# Mutating a nanobody against an EthD family reductase

The target is an EthD family reductase from Spongiibacter.

Target sequence: MIKVSISYFRSDDGCFDHDYYLSTHIPMVKEVLGDVCVRCEIDKGMFGAKSEQQAEVVAAVQLYVTSVDDFNEKFSVAQKAIIRDIKNYTNIMPSMQFSEVVSL

Starting nanobody, numbered sequentially rather than by an antibody scheme: EVQLVESGGGLVQAGESLRLSCAASGSLFLFIEMGWYRQPPGKQREGVAAIMFWGFTKYAESVKGRFAISKANAKNTVYLQMNSLRPEDTAVYYCKVELVDDDYWGQGTQVTVSS

In silico complex, binder last:
């Protein structure tokens, strides 16, 4: 099983609309992926591990998908609409990583 | 506003390699696709290779296994490594960047492959 990790890192002038992300953007992404997305976890950053440290990751989503190829096939069909929607909730460039889930 | 500058074209013999570069100036926030198109003599412009926002690559069937696209984020530069060149690869090669609101094209760089 493959995990798609999408993270938004804190920056001095970064803004992030968590309500829009949760209620509008992620539902759109899940509809595009359909059965390819078997699990979705959405994170809102709280704080860092050090005293009074702000969270390095402001927001994140973990998409558990059937394969890299399946994700790419579904996402590429709608990528323009998904990417265009990003500016409705943030000015932060997302960071994306694919990982193999080796243990649950 | 984005401006694209291609470099690396030239005249080579069949079987040789070239590396094209495309340096972008301006903001690439939320690019959809960066890639290379080519226009062979007397033919329509055709897609060659692309790299998506997510890092996935696509290739024209005619160049698979010979060409490789990559991106250097720190330099806002996309590359096309062209190996095992053939005379039919002769074309003007264009860099393209697709953003959510508009597309940007380079001026083109000539690649000529002689037998």

Every structure and binding outcome here is a computational prediction, and none comes from an assay.

## I to R at position 32

Changing I to R at position 32, in the nanobody's CDR1 loop, gives a poorer predicted binder. I32 rests against the target's Q79, K80 and I83. Arginine still reaches K80 and I83, but puts its positive charge near that of K80, a likely source of repulsion. The binder's E98 and D101 also lose their salt bridges to target K80 and K87.

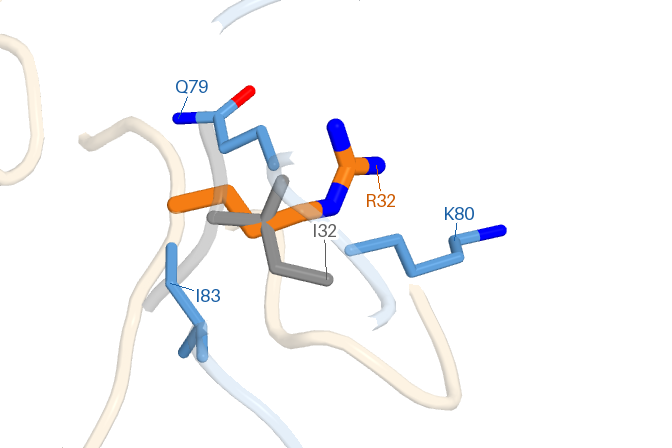
I to R at position 32, with the old side chain in gray, the new one in orange, and target Q79, K80 and I83 in blue. These views use one predicted model apiece and draw its polar contacts as dashes; the text counts only contacts that most of the models share.

## F to I at position 29

The mutant with F to I at position 29, also in CDR1, is a poorer predicted binder. The phenylalanine ring lies across target N91, I92 and M93, whereas the smaller, branched isoleucine only grazes M93. The binder's F31 loses its own contact with M93.

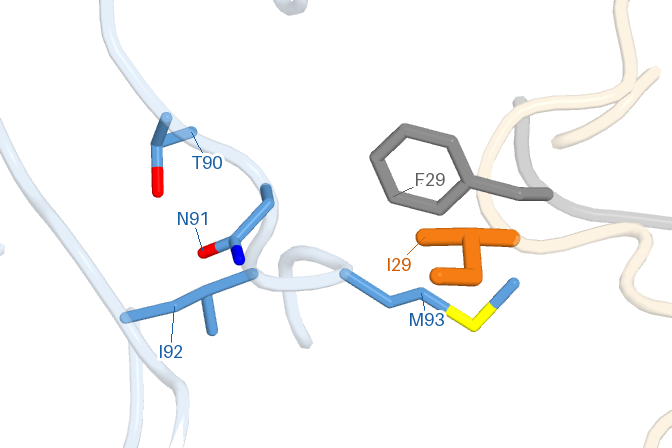
F to I at position 29, beside target T90, N91, I92 and M93.

## F to N at position 53

In CDR2, F to N at position 53 makes a poorer predicted binder. F53 meets the target's I83, M93 and P94, and asparagine keeps only I83. A short polar side chain probably covers this nonpolar patch less well.

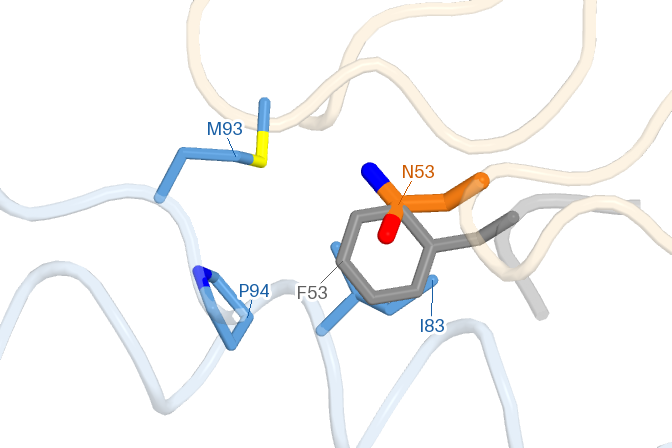
F to N at position 53, with target I83, M93 and P94.

## F to L at position 29

With F to L at position 29, the nanobody is a poorer predicted binder. Leucine keeps target N91 and M93 and trades I92 for I86 and K87. The binder's L30 loses those same residues, I86 and K87, so leucine may be displacing its neighbor more than adding to the interface.

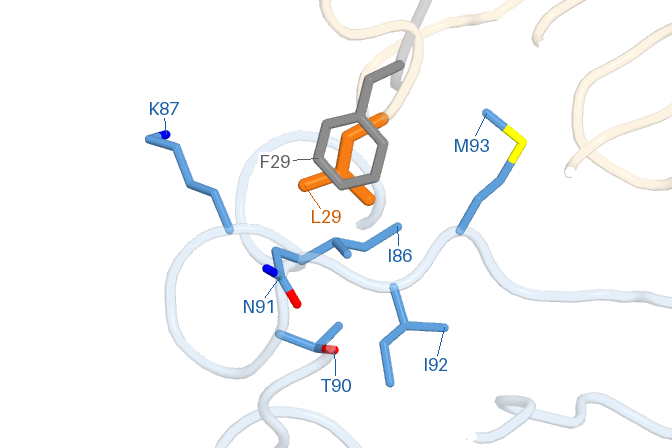
F to L at position 29, among target I86, K87 and T90 through M93.

## F to L at position 31

Swapping F to L at position 31 in CDR1 yields a far better predicted binder, which becomes the parent sequence. F31 sits against target M93, while leucine only brushes I83 and M93.

The gains appear elsewhere. Binder F29 reaches target I86, and binder W54 adds a hydrogen bond to target N72 and contact with Q79, although binder F53 loses target P94. The smaller side chain may let the surrounding loops settle more favorably.

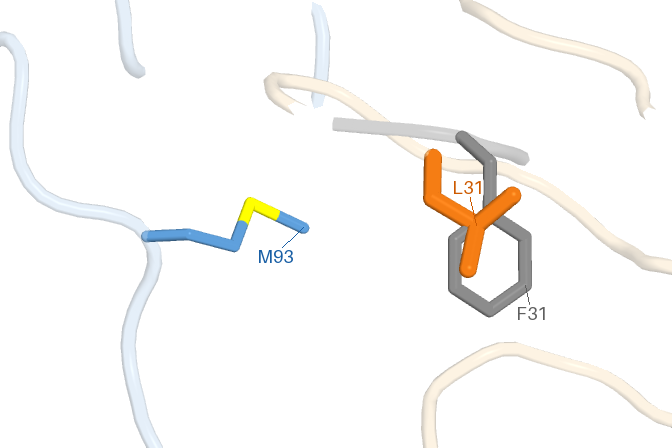
F to L at position 31, next to target M93.

## F to L at position 29, L to F at position 31, F to Y at position 56

Combining F to L at position 29, L to F at position 31 and F to Y at position 56 produces a far poorer predicted binder. Position 29 goes from broad contact with target I86, K87 and N91 through M93 to a light touch on M93. The restored F31 skims target I83, and Y56 meets target N72 as phenylalanine does. The first two mutations are plausible culprits given the earlier mutants, but their effects cannot be separated here.

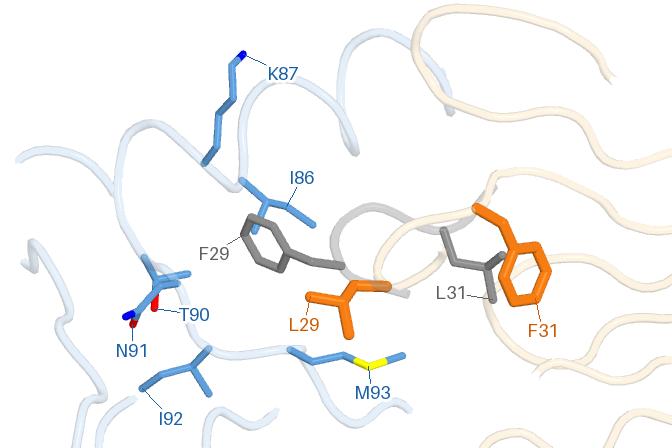
F to L at position 29 and L to F at position 31, with target I86, K87 and T90 through M93.

## I to Y at position 32

A poorer predicted binder results from I to Y at position 32. In this parent sequence, isoleucine contacts only target I83, and tyrosine adds Q79 and K80. Binder F29 loses target I86, but other contacts form, so the contacts do not readily explain the decline.

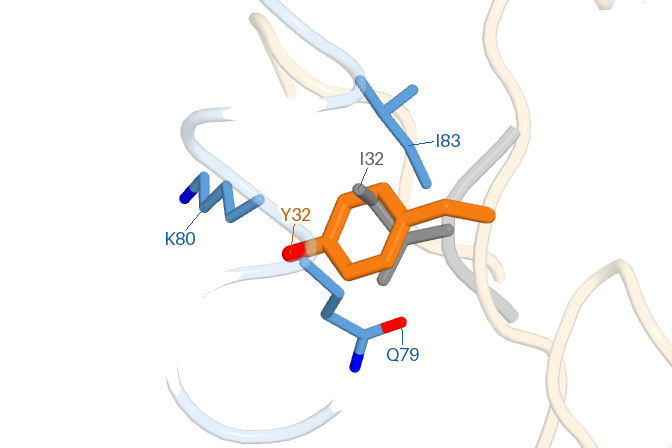
I to Y at position 32, facing target Q79, K80 and I83.

## F to N at position 56

Mutating F to N at position 56, in CDR2, leaves a much poorer predicted binder. The ring leans on target N72, while asparagine makes only glancing contact with Q79. Nearby, binder W54 loses its hydrogen bond to target N72 and its contact with Q79. A nonpolar residue at 56 may help hold that tryptophan in place.

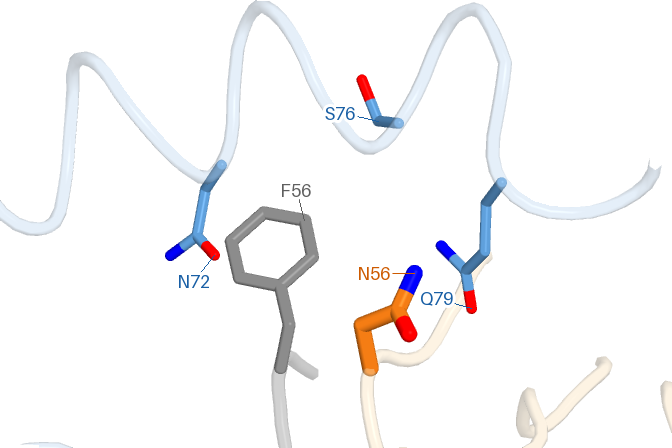
F to N at position 56, near target N72, S76 and Q79.

## I to R at position 32, alongside L31

Made in the parent sequence that carries L31, I to R at position 32 gives a better predicted binder and is carried forward. Where isoleucine touches target I83, arginine hydrogen bonds to Q79 and lies against K80.

The same mutation is unfavorable in the starting nanobody, and the two backgrounds differ only at position 31. Leucine there may allow arginine to point its charged tip toward the target's glutamine and away from the lysine's charge.

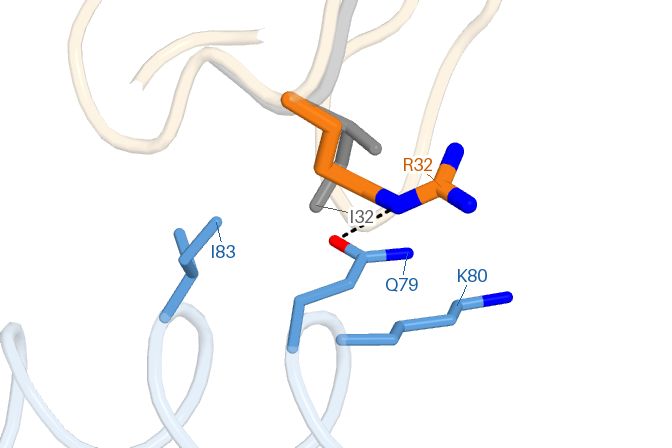
I to R at position 32, with target Q79, K80 and I83.

## L to A at position 30

Trimming L to A at position 30 in CDR1 makes a far poorer predicted binder. Leucine nestles against I83, I86 and K87 on a target helix. Alanine's methyl group scarcely reaches I83 and M93, and probably leaves much of that surface uncovered.

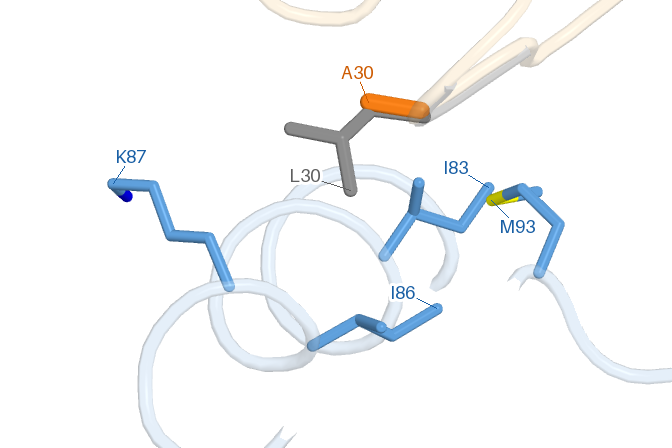
L to A at position 30, with target I83, I86, K87 and M93.

## F to E at position 29

The mutant carrying F to E at position 29 is a far poorer predicted binder. F29 covers target I86, K87, N91 and M93, but the mutant cannot be placed reliably on the target, so its contacts are unknown. The cost of burying a charge where the ring sits is one possible reason.

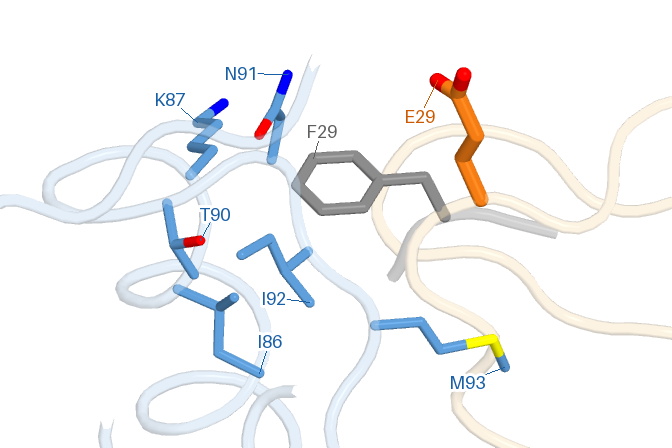
F to E at position 29, with target I86, K87 and T90 through M93.

## L to I at position 31

Changing L to I at position 31 results in a much poorer predicted binder. Leucine's light contacts with target I83 and M93 give way to no stable contact at all. Binder F29, L30 and F53 also lose target I86, K87 and M96, respectively. Isoleucine is the same size as leucine but branches closer to the backbone, which suggests that shape matters for arranging this loop.

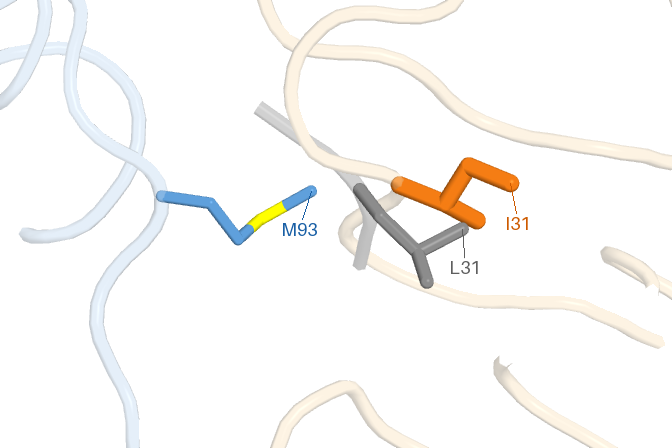
L to I at position 31, beside target M93.

## L to N at position 30

With L to N at position 30, the design is a far poorer predicted binder. Asparagine keeps target I83 but gives up I86 and K87, and binder F53 slips off target M93 and M96. Together with the alanine mutant, this suggests that position 30 needs both bulk and a nonpolar surface.

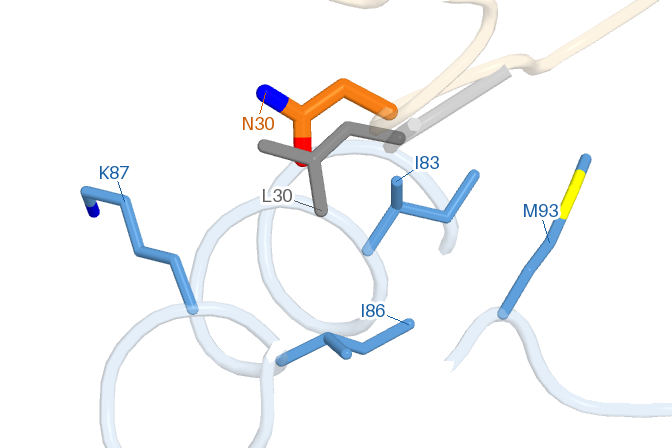
L to N at position 30, near target I83, I86, K87 and M93.

## F to K at position 29, L to V at position 30, F to W at position 53

Together, F to K at position 29, L to V at position 30 and F to W at position 53 give a far poorer predicted binder. Lysine finds no lasting partner in place of the ring's contacts. Valine leaves target I83, I86 and K87 for M93, while tryptophan keeps M96 and exchanges M93 and P94 for I83. Much of CDR1's packing disappears, though no single mutation can be blamed.

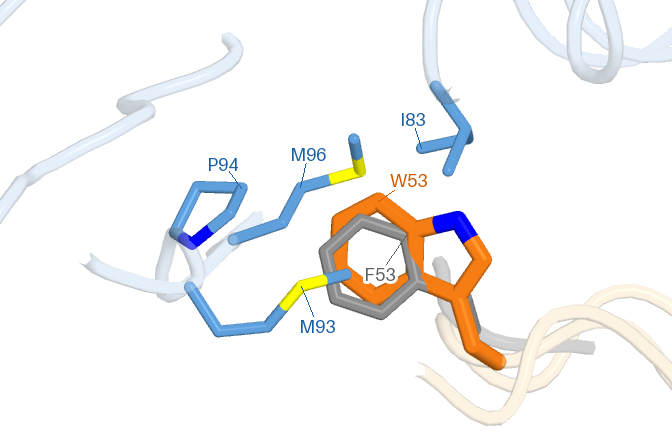
F to W at position 53, with target I83, M93, P94 and M96.

## F to Y at position 29, M to Y at position 52, F to V at position 56

The mutant with F to Y at position 29, M to Y at position 52 and F to V at position 56 is a better predicted binder and becomes the parent sequence.

Y29 loses target I86 but retains K87, N91 and M93, and adds a hydrogen bond to the backbone of T90. In CDR2, Y52 reaches target S76, where methionine has no consistent contact. V56 keeps target N72 and trades V68 for F98, and binder W54 gains target F71 and F98. Any of the three mutations could contribute, since none is tested alone.

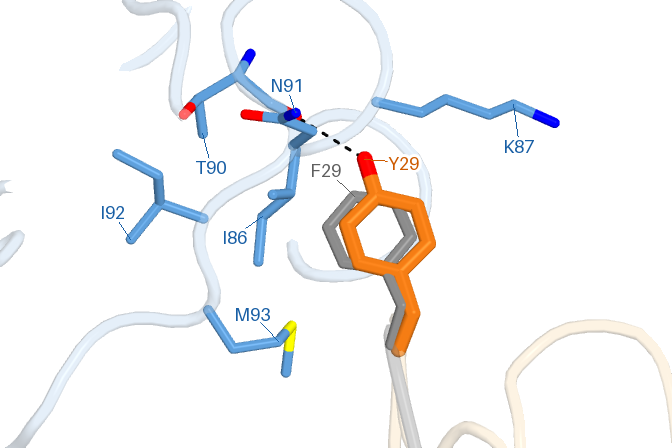
F to Y at position 29, among target I86, K87 and T90 through M93.

## Y to L at position 29

A far poorer predicted binder comes from Y to L at position 29. Leucine touches target I86 and N91, but loses K87, M93 and the hydrogen bond to T90. Binder L30 comes away from target I86 and K87, and the charge of binder R32 moves close to target K80. An aromatic ring at 29 seems to help position the rest of CDR1.

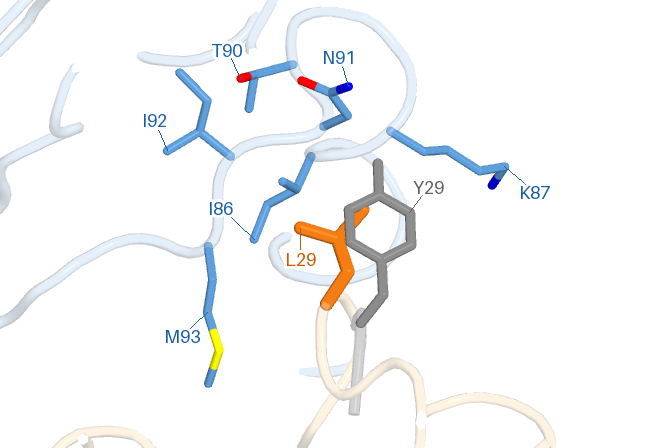
Y to L at position 29, with target I86, K87 and T90 through M93.

## What this target wants from a binder

The best design carries F to Y at position 29, F to L at position 31, I to R at position 32, M to Y at position 52 and F to V at position 56. It is a far better predicted binder than the starting nanobody, and its interface is modelled with confidence.

Final sequence: EVQLVESGGGLVQAGESLRLSCAASGSLYLLREMGWYRQPPGKQREGVAAIYFWGVTKYAESVKGRFAISKANAKNTVYLQMNSLRPEDTAVYYCKVELVDDDYWGQGTQVTVSS

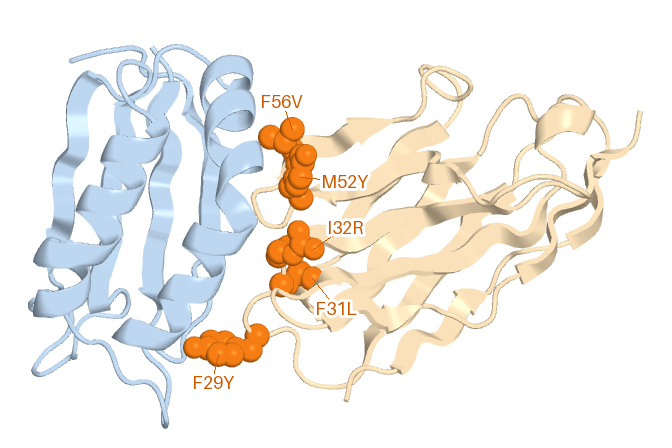
The whole final complex, with the target in pale blue, the binder in pale orange and the side chains that differ from the start as orange spheres.

In CDR1, the predictions favor an aromatic ring at position 29, against target K87, N91 and M93, and leucine at 30, against target I83, I86 and K87. Position 31 does best with leucine despite making little contact. With that leucine present, arginine is favored at 32, beside target Q79 and K80.

In CDR2, they favor phenylalanine at 53 over target M93, P94 and M96, and a nonpolar residue at 56 beside target N72. Tyrosine at 52 adds contact with target S76, though its own contribution is uncertain.

Other parts of the interface are never mutated, so their preferences are untested. Binder W54 sits among target F71, F75, M96 and F98 and hydrogen bonds to N72. In CDR3, V100 rests on target I83 and R84 with a backbone hydrogen bond to R84, and binder D101 forms a salt bridge with that same arginine.

The predictions argue against aliphatic or charged residues at 29, small or polar ones at 30, phenylalanine or isoleucine at 31, tyrosine at 32, and asparagine at 53 or 56. They also suggest keeping positive charge clear of the charged tip of target K80.